# Nanobody design against a DinB-like protein

The target is a DinB-like domain-containing protein from an Acidobacteriota bacterium.

Target sequence: MRTTELLLDELNRVFGGNAWHGPALRNLLDGVSEKQSVARPLPNAHSILELVVHVGTWMDVVARRLAGNVVDSTTVPDWSDVTKRSWRGVIEELERAQSRLCDAVARMSTDDLQSPVPGKQLTKHEEILGVLNHTVYHSGQISLLKKS

Starting nanobody, numbered sequentially along the chain: QVQLVESGGGSVQAGGSLRLSCAASGNTRIIYAMGWFRQAPGKEREGVAALNRNGGSTYYADSVKGRFTVSLDNAKNTVYLQMNSLKPEDTALYYCAAGHTYLLGGKFREELINYWGQGTQVTVSA

All structures and binding effects described here were predicted from computer-generated interfaces, not measured.

## Y32K/T101G

Predicted affinity decreased sharply. In the starting binder, Tyr32 of CDR1 lay against target Leu8 and Asn12 and hydrogen-bonded to Asp9, while Thr101 of CDR3 touched target Gln98, Ser99 and Cys102. The mutant could not be placed reliably. Losing both a ring and a branched side chain probably left too little surface against these helices.

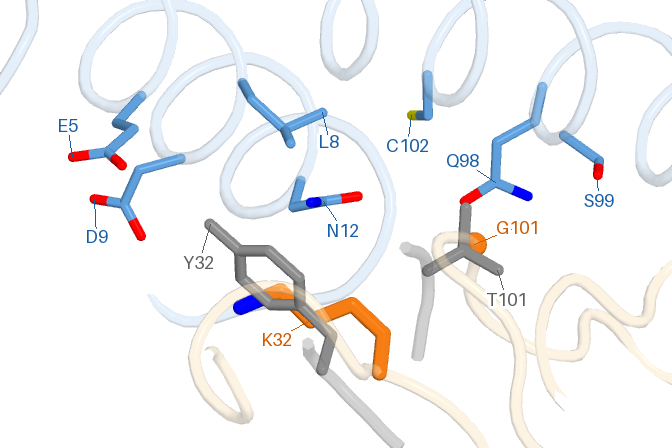
Y32K/T101G near target Leu8, Asp9, Asn12 and Cys102, with old side chains gray, new ones orange and target residues blue. Dashes in these pictures mark polar contacts in a single prediction; only those that persist from model to model count as bonds in the text.

## Y32F/T101V/L104F

Predicted binding was essentially unchanged, and the starting design was retained. Binder Phe32 covered target Leu8, Asp9 and Asn12 without tyrosine's hydrogen bonds, suggesting that the ring mattered more than its hydroxyl. In CDR3, Val101 touched only target Cys102, and Phe104 kept leucine's contacts with target Phe15 and Glu95. Target Glu95 also switched its salt bridge from binder Arg109 to Lys107. Gains and losses may have cancelled.

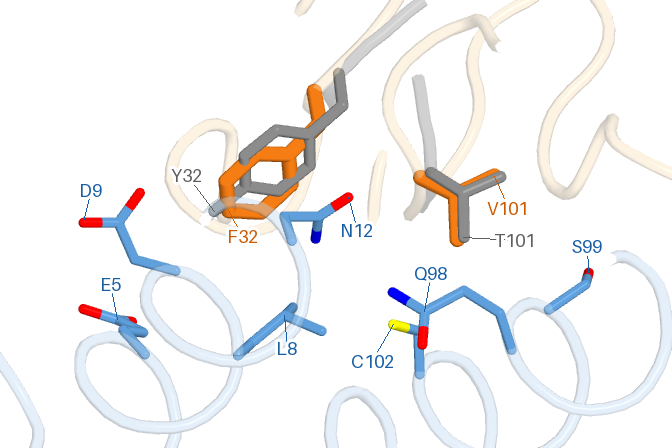
Y32F/T101V beside target Leu8, Asp9, Asn12 and Cys102.

## T101D/L104F/E111R

This mutant showed a large decrease in predicted affinity and had no dependable binding orientation. Binder Glu111, in CDR3, had formed a salt bridge with target Arg96, so arginine would turn attraction into repulsion. Binder Asp101 may also have buried a charge beside target Cys102. Phe104, tolerated in the previous mutant, was a less likely cause.

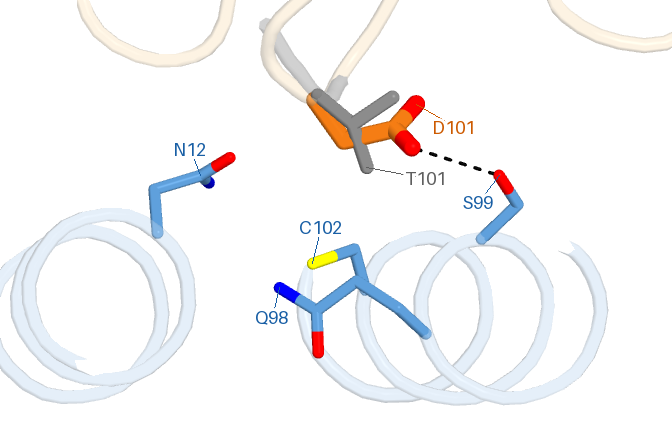
T101D among target Asn12, Gln98, Ser99 and Cys102.

## I30L/L104F

Predicted binding was improved, and this mutant became the best design so far. In CDR1, Leu30 kept isoleucine's contact with target Leu8 and also reached Ala106. Binder Phe104 stayed on target Phe15 but exchanged Glu95 for Gly16 and Arg26. Binder Thr101 gained hydrogen bonds to target Asn12 and Gln98, although binder Tyr102 lost its backbone bond to Asn12. Broader hydrophobic packing may explain the gain, but neither change was tested alone.

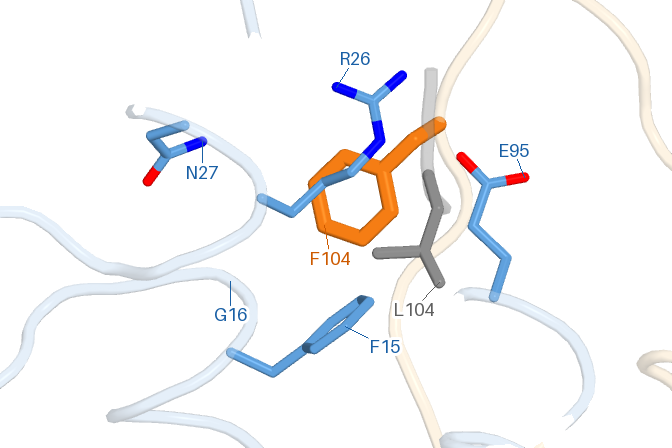
L104F with target Phe15, Gly16, Arg26 and Glu95.

## L30F/Y32F/Y102V

These changes greatly reduced predicted binding, leaving the nanobody's position uncertain. Binder Phe30 may have been too bulky for the space by target Leu8 and Ala106, and Phe32 could not hydrogen-bond to target Asp9. In CDR3, Val102 removed a ring that had covered target Asn12 and Gly16. Since Y32F had been tolerated earlier, the other two changes were stronger suspects.

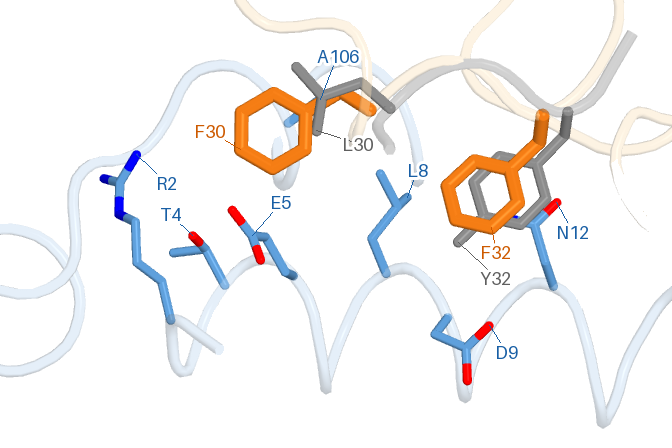
L30F/Y32F near target Leu8, Asp9, Asn12 and Ala106.

## L30G/R109P

Predicted affinity decreased steeply, and no convincing complex emerged. Glycine removed the binder side chain that met target Leu8 and Ala106. Binder Arg109 had made a salt bridge with target Glu95 and a hydrogen bond to the Glu92 backbone, despite lying near the positive Arg96. Proline could supply neither and may have distorted CDR3.

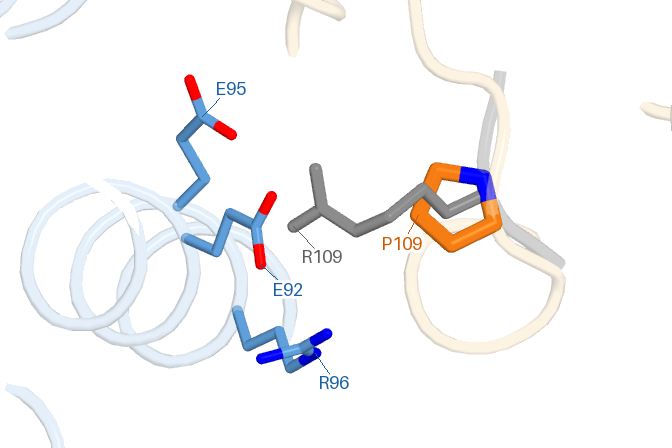
R109P opposite target Glu92, Glu95 and Arg96.

## N27V/Y32R

Here predicted binding was strongly reduced, with no well-defined placement on the target. Valine could not replace the hydrogen bond from Asn27 in CDR1 to target Glu5. Binder Arg32 could in principle pair with target Asp9, but a flexible, charged chain was probably a poor substitute for a ring lying across target Leu8 and Asn12.

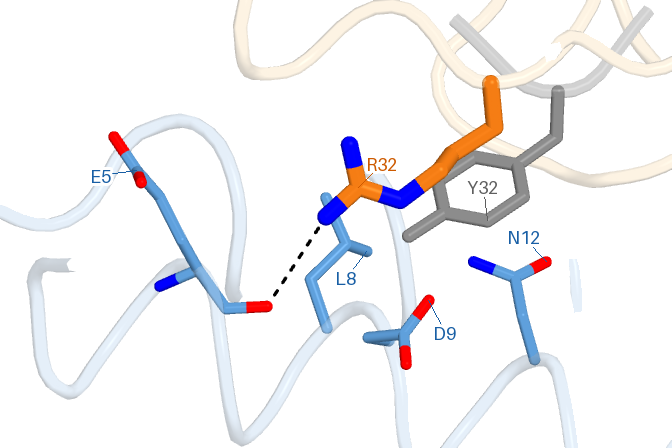
Y32R facing target Glu5, Leu8, Asp9 and Asn12.

## Y32N

This single change caused a large decrease in predicted affinity. Binder Asn32 still touched target Asn12 but lost Leu8 and the hydrogen bond to Asp9. Binder Leu30 also left target Leu8, and binder His100 lost packing against target Cys102 and Asp103. New polar contacts elsewhere did not compensate. The aromatic ring at binder position 32 therefore appeared to support its neighbors as well as make its own contacts.

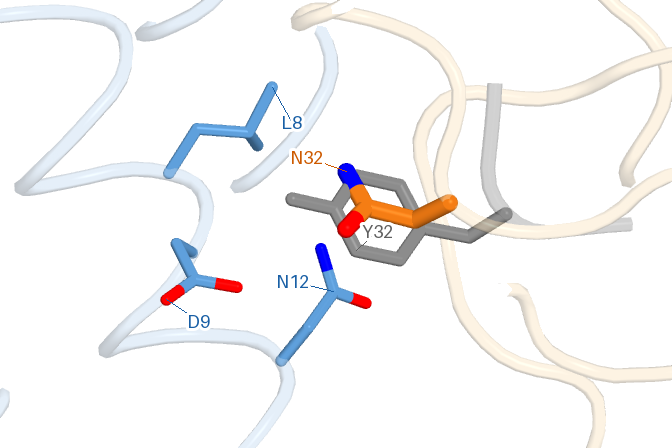
Y32N alongside target Leu8, Asp9 and Asn12.

## E111A/L112N

Predicted binding was reduced. Binder Ala111 lost the salt bridge and packing with target Arg96. Next to it in CDR3, Leu112 had grazed target Glu95, Arg96 and Ser99, whereas asparagine only brushed Ser99. Binder Thr101 also lost its hydrogen bonds to target Asn12 and Gln98. The missing charge pair was a plausible cause, though the leucine may have mattered too.

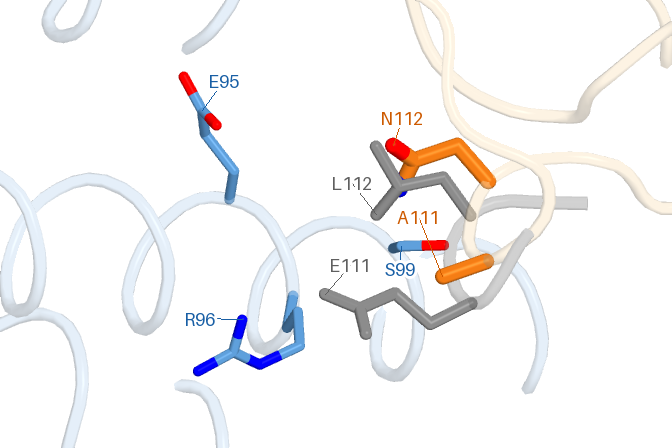
E111A/L112N near target Glu95, Arg96 and Ser99.

## L30I/Y32R/F104Y

A large decrease in predicted affinity followed, and the model found no reliable arrangement. Binder Ile30 restored the starting residue, Arg32 again removed the ring over target Leu8 and Asn12, and Tyr104 added a hydroxyl to the ring that had met target Phe15, Gly16 and Arg26. Given Y32N, the loss of binder Tyr32 could have been enough, so this mutant said little about Tyr104.

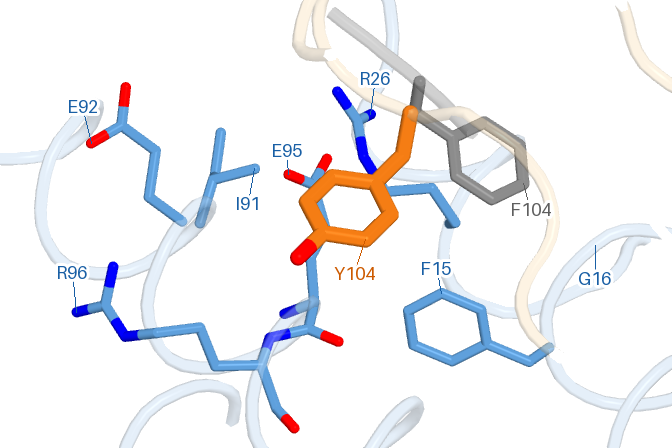
F104Y laid onto the earlier design's pose, near target Phe15, Gly16, Arg26 and Glu95.

## N114Y

Predicted affinity increased, and the change joined I30L/L104F in the best design so far. Asn114, late in the binder's CDR3, had hydrogen-bonded to target Asp103. Tyrosine instead packed against both Asp103 and Arg107 on that helix. An aromatic face can lie along an arginine side chain, and the wider contact apparently outweighed the lost hydrogen bond.

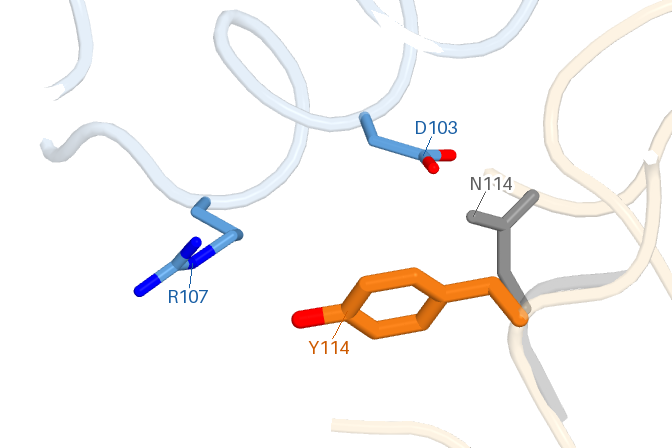
N114Y against target Asp103 and Arg107.

## N52D/G56D/S57G

Predicted binding was markedly reduced, and the mutant lacked a trustworthy docked structure. None of these CDR2 residues had touched the target consistently, so the contacts did not explain the result. Moving a glycine and adding two negative charges may have altered the loop's shape.

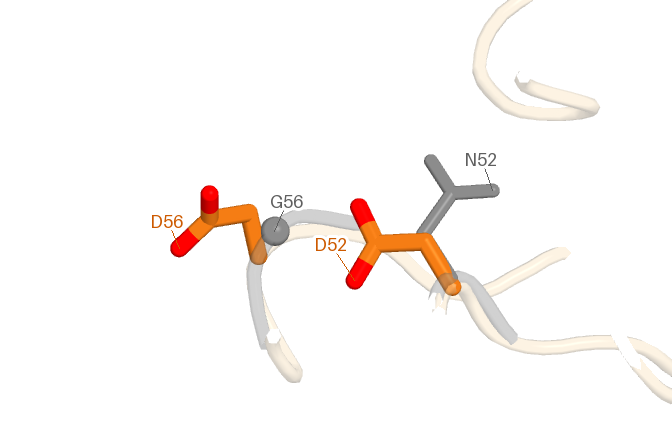
N52D/G56D laid onto the earlier design's pose, with no target residue close enough to be drawn.

## L30A/Y102E

Predicted affinity decreased greatly, with the binding geometry left unresolved. Binder Leu30 had rested on target Leu8, and binder Tyr102 on target Asn12. Alanine shortened one side chain, while glutamate replaced the other's ring with a charge. Both probably weakened packing along the same target helix.

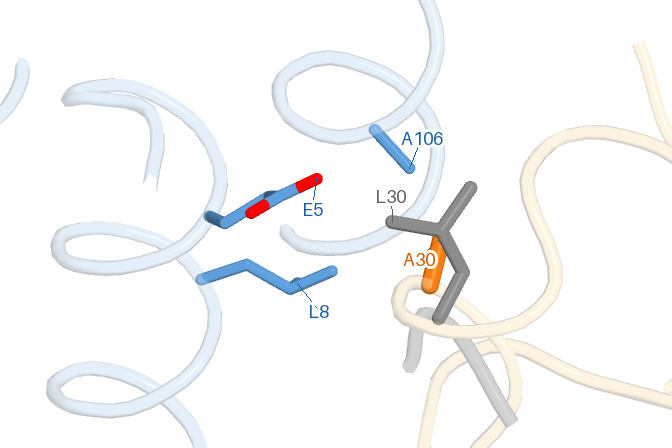
L30A near target Glu5, Leu8 and Ala106.

## A33T/N52D/G99K

Predicted binding was improved, and all three changes entered the best design so far. None of these binder positions had made a steady target contact. Now Asp52 formed a salt bridge with target Arg26, Lys99 in CDR3 lightly touched target Glu95, and Thr33 in CDR1 still made no lasting contact. Binder Ser57 also hydrogen-bonded to target Arg26, and binder Asn54 to the backbone of target Gly17.

Engaging CDR2 plausibly outweighed the loss of binder Leu30's contact with target Leu8 and of binder Thr101's hydrogen bonds. However, N52D had also appeared in the earlier CDR2 mutant, so its value could not be separated from its context.

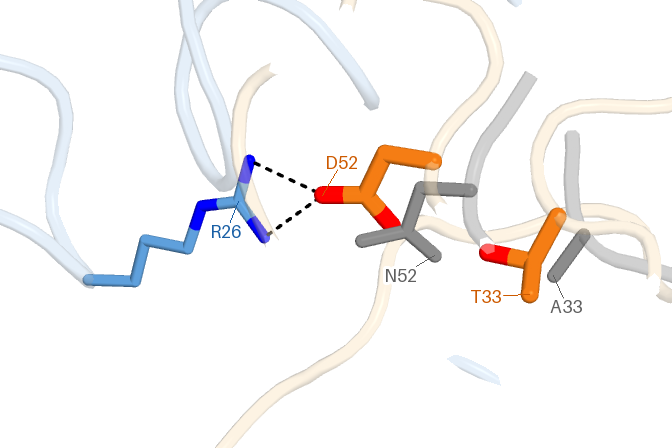
N52D/A33T shown with target Arg26.

## L112G

Predicted binding was reduced by a wide margin. Binder Leu112 had by now settled against target Glu95 and Arg96, but glycine only skimmed Ser99. A new salt bridge between binder Lys99 and target Glu95 did not offset the loss. Leucine probably covered the nonpolar portions of these charged side chains, and glycine may also have loosened CDR3.

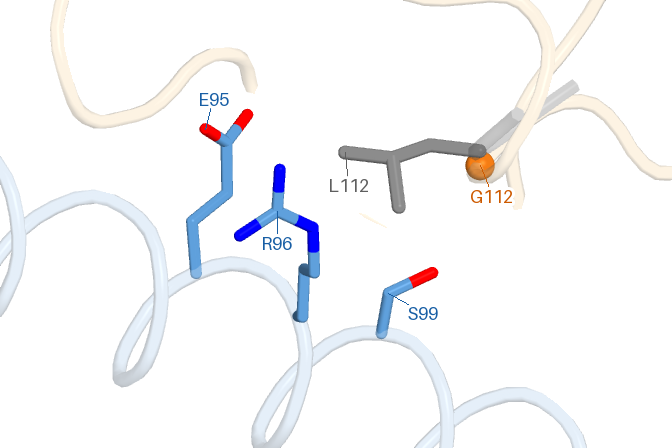
L112G beside target Glu95, Arg96 and Ser99.

## The final design

The best design overall carried I30L/A33T/N52D/G99K/L104F/N114Y. Its interface was modelled with confidence, and its predicted affinity was far higher than that of the starting nanobody.

Final sequence: QVQLVESGGGSVQAGGSLRLSCAASGNTRLIYTMGWFRQAPGKEREGVAALDRNGGSTYYADSVKGRFTVSLDNAKNTVYLQMNSLKPEDTALYYCAAKHTYLFGGKFREELIYYWGQGTQVTVSA

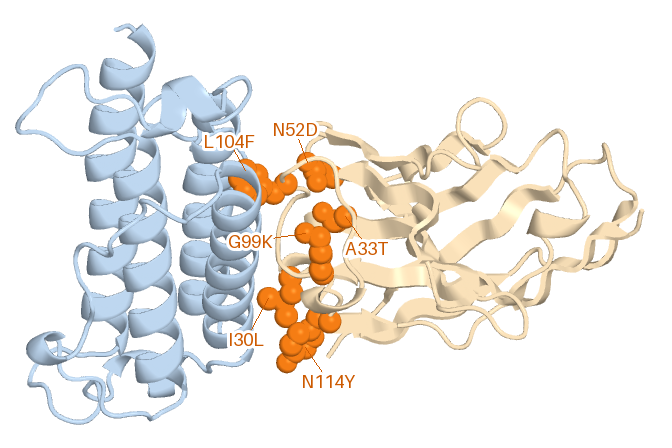
The final complex, with the target pale blue, the binder pale orange and side chains that differ from the start as orange spheres.

## What this target wants from a binder

The predictions favored broad packing against the target's helices. Single changes gave the clearest evidence, supporting an aromatic ring at binder position 32 over target Leu8, Asp9 and Asn12, leucine at 112 against target Glu95 and Arg96, and tyrosine at 114 against target Asp103 and Arg107.

Combined changes suggested keeping binder Leu30 by target Ala106, Thr101 by target Cys102, Tyr102 over target Asn12, and Phe104 among target Phe15, Ile91 and Leu94. Binder His100, never varied, hydrogen-bonded to target Asn12 and Asp103. The favored design also matched charges, pairing binder Asp52, Lys107, Arg109 and Glu111 with target Arg26, Glu92, Glu95 and Arg96, respectively.

The predictions argued against small polar or positively charged residues at binder position 32 and against glycine at 112. Less conclusively, they disfavored shrinking binder residues 30 or 102, placing glycine or aspartate at 101, and removing or reversing the charges at 109 and 111.